# Fitting a helical minibinder to a NUDIX hydrolase

How can a small helical protein cover a surface where oily and aromatic side chains lie beside charged ones and exposed backbone? Burying a nonpolar patch pays, but burying a polar group costs energy unless it finds a partner. That is the problem posed by this site, which spans strands and helices of a NUDIX hydrolase from Bacillaceae.

Target sequence: MRSRGSAVLIKNQSVALVKRVYSNHTYYVFPGGGVEKGETLEEATIREALEELNVDIRIERLLITIFYHGTQYFFLASILEGDIAIGKGNEYRDKERKRGTYEPMWIPLNQLPSIDVRPKEVRHYIKQIWRSFI

Starting 80-residue binder: MEEIMEKAQEFAQKEASEPPSEEELEQLKNEMQQLNEKYESGENPEEVEKQYFKLLIKYYPLFIKQYLNAKKEQEAEKQQ

This is the structural model for those sequences.
Amino acid sequence: MRSRGSAVLIKNQSVALVKRVYSNHTYYVFPGGGVEKGETLEEATIREALEELNVDIRIERLLITIFYHGTQYFFLASILEGDIAIGKGNEYRDKERKRGTYEPMWIPLNQLPSIDVRPKEVRHYIKQIWRSFI
Amino acid sequence: MEEIMEKAQEFAQKEASEPPSEEELEQLKNEMQQLNEKYESGENPEEVEKQYFKLLIKYYPLFIKQYLNAKKEQEAEKQQ
């Protein structure tokens, strides 16, 4: 069973996602990755946010756990330092040993129904929480 | 809603001395799969969205239980 930590960062009615384009398919994922040896779930999530979004974050609490291809933990988090590129294009790098697009961006929460956010369970949860608080 | 989630977390922390049972995890997986099938069918999408939220609230103590047990295992590994 492979564990992963992912961050849910909400700011200004937007969520930080990573846009991926692969095989003419566009989808959006949360920043995160697998836990490395000697690393806690929180440390992995913080490391991945720095690597993928160039931000330092604080973990606030667990939001949801997804049991799909191992265990995926999604943490509500806040940005301590840094800022991600929003809509600026081509500031990405080939990751995971392949050439492709990898673009961190802020996505307005009201746009979540119109895009392919994965996992969909997390998208549904965030969408509902947003409606409940505003 | 944040208040409901905080109360669920407090309750789960009190119960989190043991990992989730295989039976609890299987039940969660089955219920989630049923919702996924409803969602893919396109039937009553607004109601299905509310059912996802209710399911996640129902199982939030299990999410916390899994997380706390994973942390406990990581602590044990560091002390070997």

Every structure and binding effect here is computed, and none is measured. Mutations are always in the binder, and each mutant is compared with the baseline, the best design so far.

## The third helix and the target's strands

Problem: Binder L56 packs against target I64 and Y125, while Q66 touches target F67 and hydrogen-bonds to Y73. Is binding gained or reduced with L56P/Q66D?

Solution: Greatly reduced, the prediction says, with no reliable placement on the target. Proline probably disrupts the third helix, and aspartate brings a charge up to aromatic rings.

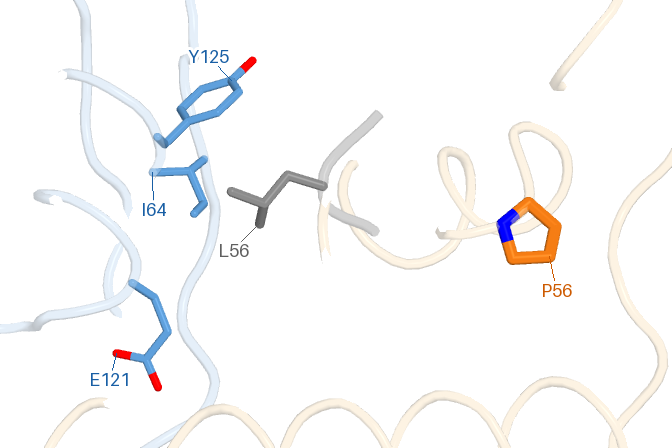
L56P laid onto the baseline's pose near target I64, E121 and Y125, with the old side chain gray, the new one orange and target residues blue. The close-ups each come from a single predicted structure, whose polar contacts are dashed; only those that persist from model to model count as bonds in the text.

Problem: Starting from those same contacts, could L56V/Q66R boost affinity?

Solution: No, predicted binding falls. V56 keeps both neighbors, and R66 still touches the rings but hydrogen-bonds to target T71 instead of Y73. The smaller valine or the redirected bond could be responsible.

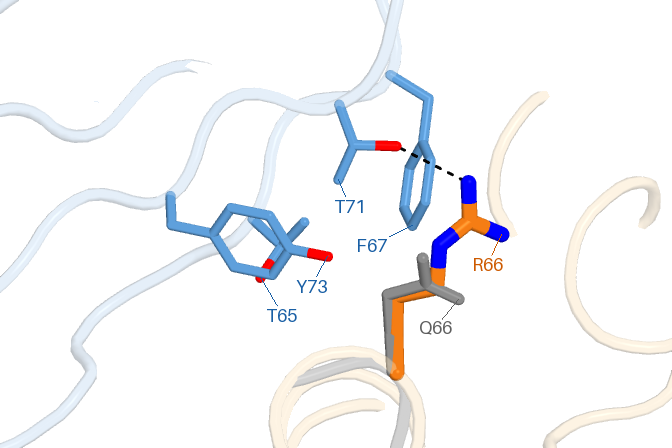
Q66R beside target T65, F67, T71 and Y73.

## Around the target's helix

Problem: In the second helix, binder K29 grazes target F67, while Y39 rests on target K120 and H124 and hydrogen-bonds to R123. Could K29A/Y39A weaken the interaction?

Solution: Unlikely; it is predicted to stay similar. Both alanines have little or no contact, though binder E49 gains a hydrogen bond with target Q128. Y39's contacts appear dispensable here.

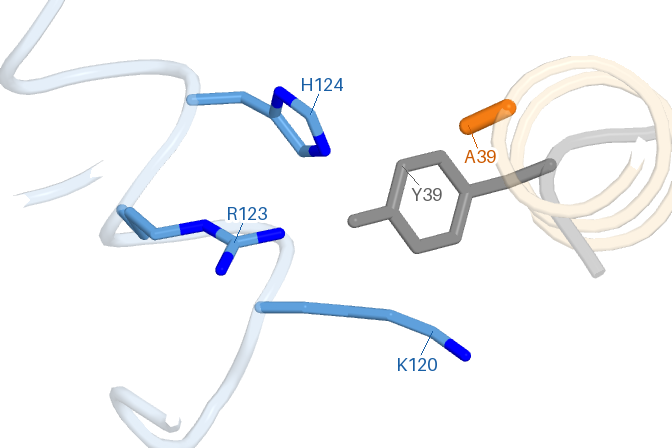
Y39A with target K120, R123 and H124.

Problem: Binder K50 only brushes target Q128, and F53 lies against target Y125 and Q128. Is K50Q/F53Y a stronger binder than the baseline, or a weaker one?

Solution: Neither; it is modelled as equivalent. Q50 makes no lasting contact and Y53 keeps only Q128, suggesting that position 53 need not reach Y125.

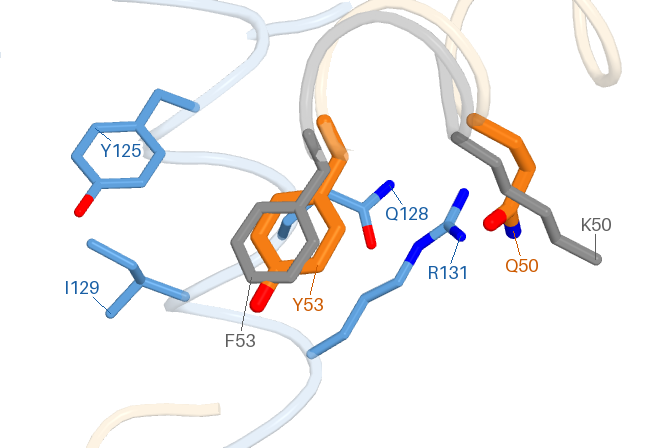
F53Y and K50Q near target Y125, Q128, I129 and R131.

Problem: Binder L25 sits against target F67, and F53 against target Y125 and Q128. Would swapping in L25D/F53L improve our hit?

Solution: No, it is a predicted setback. L53 keeps Q128, but D25 leaves F67, as do binder F63 and Q66, and Q66 loses its bond to target Y73. Since losing Y125 was tolerated before, the aspartate is the likelier cause.

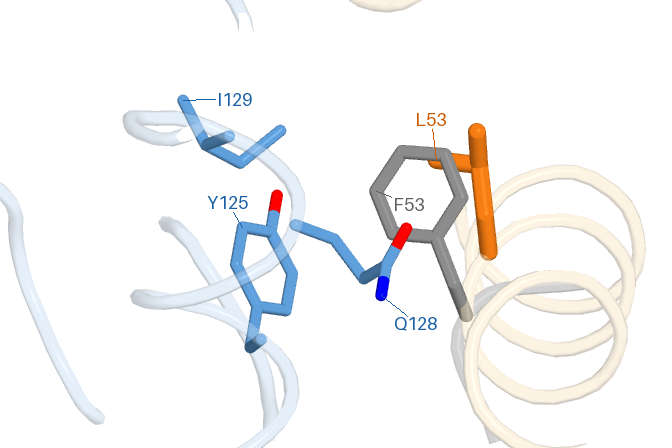
F53L with target Y125, Q128 and I129.

Problem: At the same two positions, could L25I/F53T give a tighter hold?

Solution: Yes, the computed hold is tighter, and this mutant becomes the baseline. I25 stays on target F67, joined by binder K29, and T53 hydrogen-bonds to target Q128. A nonpolar residue by the ring and a polar one by the amide plausibly suit their neighbors, but their contributions cannot be separated.

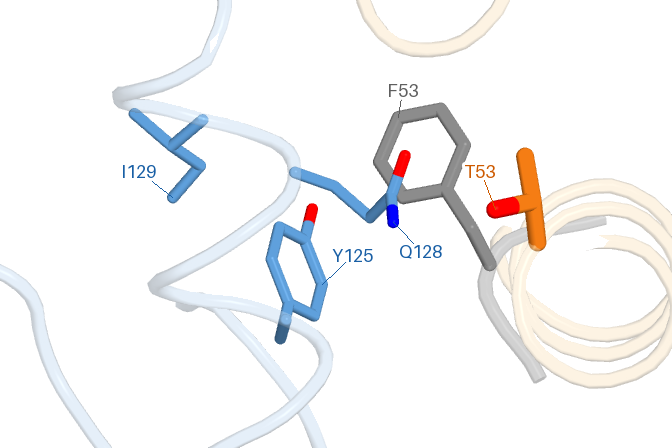
F53T with target Y125, Q128 and I129.

Problem: Binder T53 now bonds to target Q128, and I64 touches target L62. Is binding gained or reduced with T53D/I64M?

Solution: Neither; predicted binding is about unchanged. Both contacts survive, and D53 adds a salt bridge to target R131. Water may compete too well for this pair to add much.

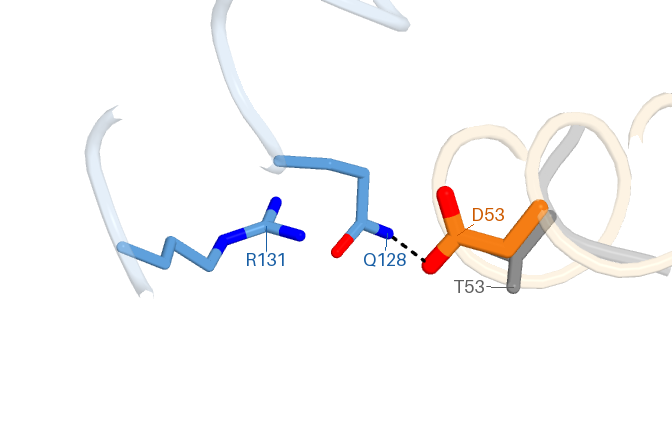
T53D with target Q128 and R131.

## The flanks of the site

Problem: Late in the third helix, binder A70 skims target L41 and Y73, and K71 forms a salt bridge with target E42. Could A70V/K71I boost affinity?

Solution: No, binding likely stays level. V70 packs against L41 and Y73, and I71 against L41. That gain may be offset by losing the salt bridge and binder Q74's bond to the target E39 backbone.

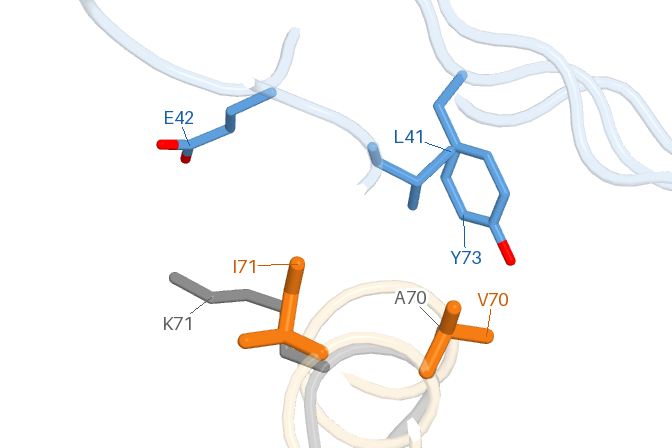
A70V and K71I with target L41, E42 and Y73.

Problem: Binder I25 touches target F67, while E49, early in the third helix, hydrogen-bonds to target H124 and pairs with K127. Could I25M/E49P weaken the interaction?

Solution: Yes, it is predicted to weaken sharply. M25 keeps F67, but P49 only rests on target Q128, and binder T53 loses its bond there. Proline is the stronger suspect, since it removes E49's polar links and may distort the helix.

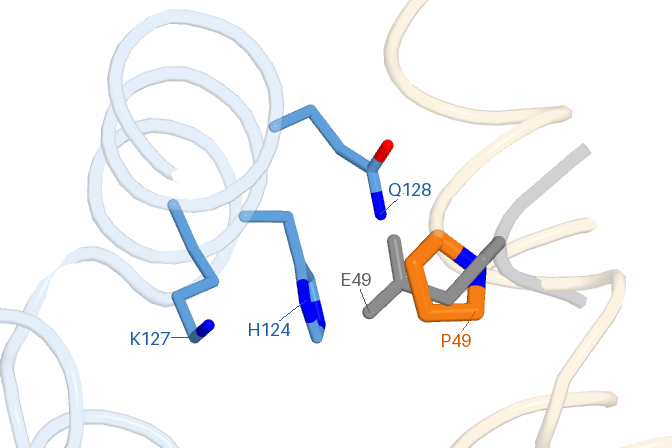
E49P with target H124, K127 and Q128.

## The binder's aromatic residues

Problem: Binder Y52 lies on target H124, while Y60 touches target Y125 and hydrogen-bonds to the L62 backbone. Is Y52K/Y60D a stronger binder or a weaker one?

Solution: A far weaker one by prediction, with no dependable bound structure. Replacing both rings with charges probably sacrifices packing, and aspartate cannot donate Y60's hydrogen bond.

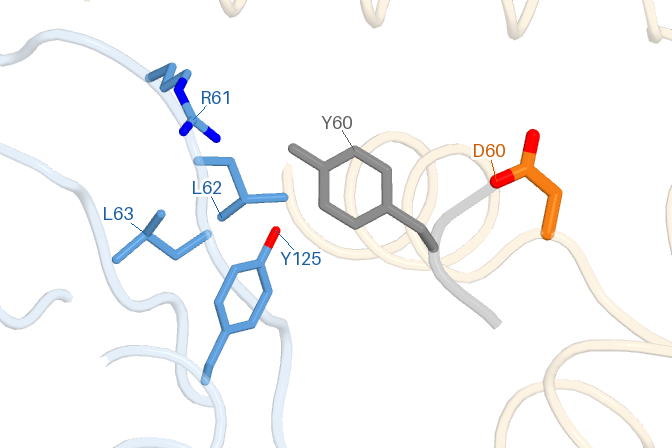
Y60D laid onto the baseline's pose near target R61, L62, L63 and Y125.

Problem: Binder Y39 contacts target K120, R123 and H124. Q66 nestles among target T65, F67, T71 and Y73, hydrogen-bonding to the last. Would Y39T/Q66M improve our hit?

Solution: No, the model shows a setback. T39 scarcely reaches the target, and M66 keeps only T65 and F67. Alanine was tolerated at 39 earlier, so losing glutamine's amide is the likelier cause.

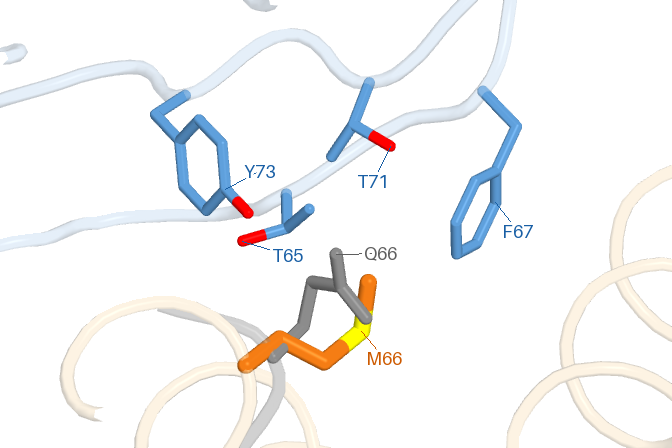
Q66M with target T65, F67, T71 and Y73.

Problem: Binder Y39 has those same partners, and Y67 sits among target L41, E42, L62, Y73 and F75, hydrogen-bonding to E42. Could Y39T/Y67D tighten the hold?

Solution: No, the predicted hold is far looser, and no convincing complex emerges. Aspartate would leave this largely nonpolar pocket unfilled and put a negative charge beside E42.

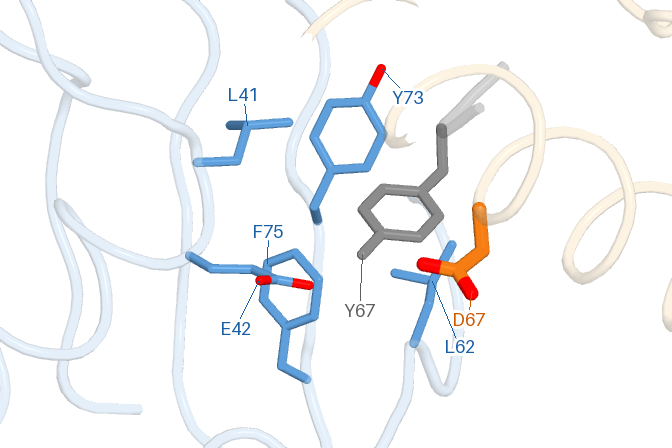
Y67D with target L41, E42, L62, Y73 and F75.

Problem: Binder F63 covers target I64 and T65, bonding to T65 through its backbone. Q74 touches target T40 and bonds to the backbone of E39 and L41. Is binding gained or reduced with F63W/Q74E?

Solution: Neither; computed binding holds steady. W63 keeps both neighbors, and E74 retains T40 and the L41 bond despite approaching the like charge of target E42. Both positions seem to allow some variation.

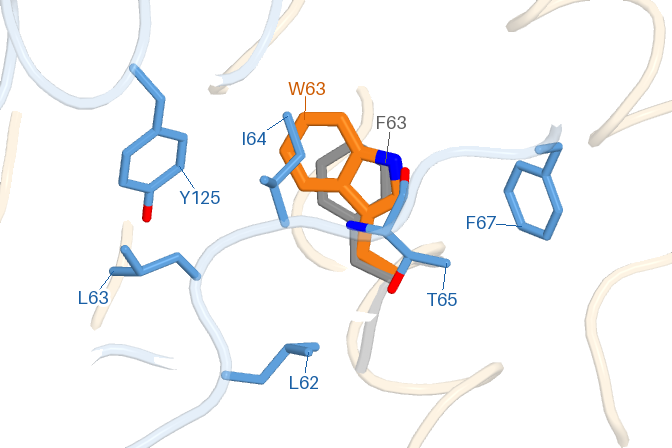
F63W with target L62, L63, I64, T65, F67 and Y125.

## Between the target's strand and helix

Problem: Binder L56 spans target I64 and Y125, and F63 covers target I64 and T65. Could L56I/F63M boost affinity?

Solution: Yes, predicted affinity rises, and this mutant becomes the baseline. Both residues keep their partners, binder Y60 shifts its backbone bond from target L62 to L63, and T53 loses its bond to target Q128. The contacts do not explain the gain, though a closer fit of shapes might.

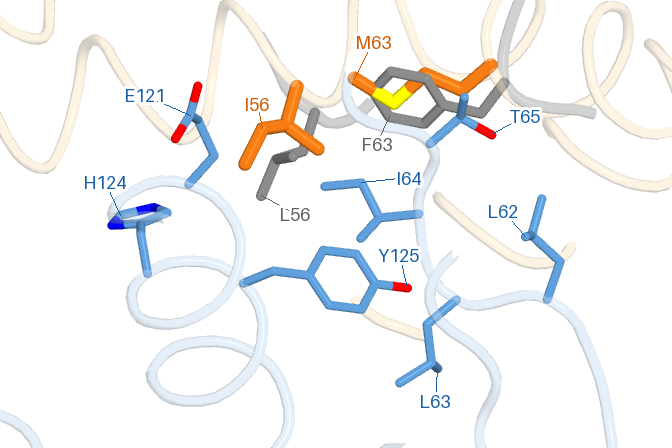
F63M and L56I with target L62, L63, I64, T65, E121, H124 and Y125.

Problem: Binder Y60 now packs on target L63 and bonds to its backbone, while Q66 still bonds to target Y73 in its niche. Could Y60I/Q66W weaken the interaction?

Solution: Yes, the predicted weakening is large. I60 loses steady contact and W66 keeps only target F67, despite new bonds from the binder's first helix to target R61 and L62. Isoleucine lacks tyrosine's reach and hydroxyl, and tryptophan may be too bulky.

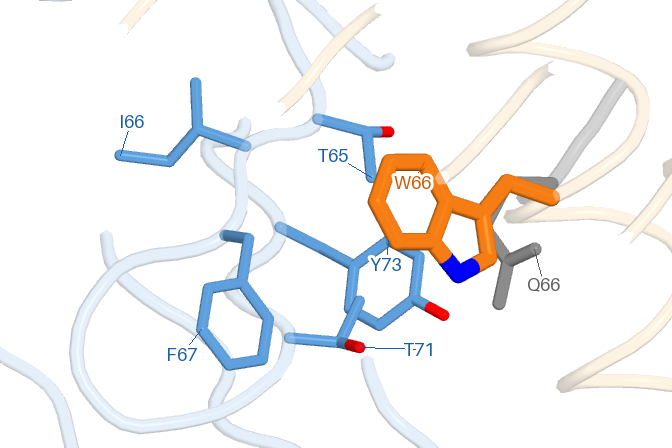
Q66W with target T65, I66, F67, T71 and Y73.

Problem: Binder N36 hydrogen-bonds to target E121, and Y52 rests on target H124. Is N36E/Y52R a stronger binder or a weaker one?

Solution: A much weaker one, as modelled. R52 still touches H124, but E36 loses the E121 bond, and binder E40 loses its salt bridge to target K120. Repulsion from E121, loss of the tyrosine ring, or both may be responsible.

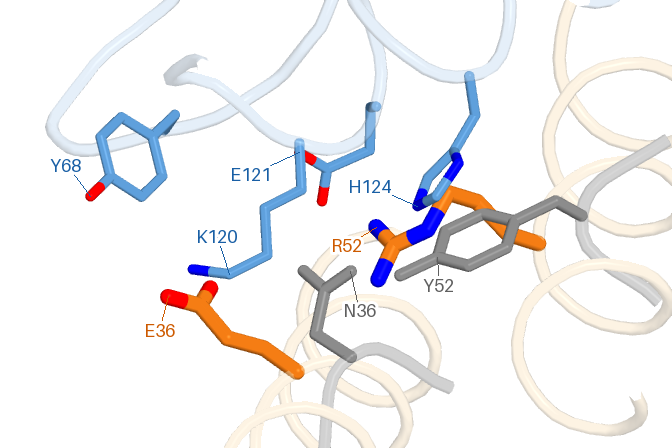
Y52R and N36E with target Y68, K120, E121 and H124.

Problem: Binder L28 packs against target F67, and I56 against target I64 and Y125. Would L28R/I56T improve our hit?

Solution: No, it is a large predicted setback, with no trustworthy docking position. Both mutations put polar groups into nonpolar contacts, which probably undermines the packing.

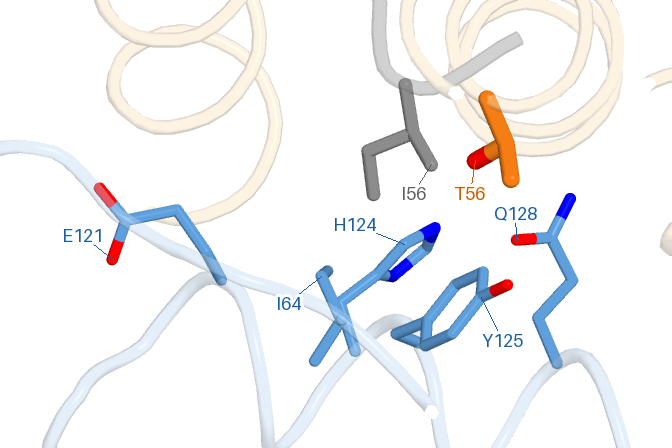
I56T with target I64, E121, H124, Y125 and Q128.

## The interface as a whole

The best design carries L25I/F53T/L56I/F63M. It is predicted to bind far better than the starting design, through a confidently modelled interface.

Final binder: MEEIMEKAQEFAQKEASEPPSEEEIEQLKNEMQQLNEKYESGENPEEVEKQYTKLIIKYYPLMIKQYLNAKKEQEAEKQQ

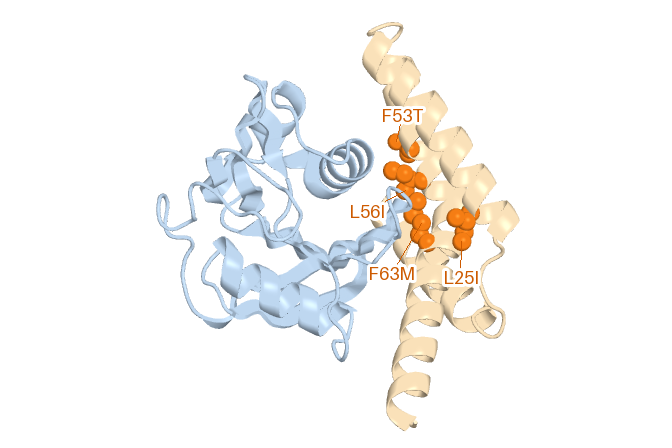
The final complex, with the target pale blue, the binder pale orange and the side chains that differ from the start as orange spheres.

What does this target want? Because the mutations came in pairs, each preference is an inference. The predictions favor nonpolar side chains at binder positions 25 and 28 against target F67, isoleucine at 56 between target I64 and Y125, and methionine at 63 over target I64 and T65. They favor keeping the binder's tyrosines at 52 on target H124, at 60 along the strand backbone, and at 67 in the pocket beside target E42.

Among polar contacts, they favor binder N36 facing target E121, E49 facing target H124 and K127, and Q66 bonded to target Y73. Position 53 accepts varied side chains, with threonine in the best design, while 39, 70, 71 and 74 show some latitude. The predictions argue against proline in the third helix, charges in place of the nonpolar and aromatic anchors, and an acid facing target E121.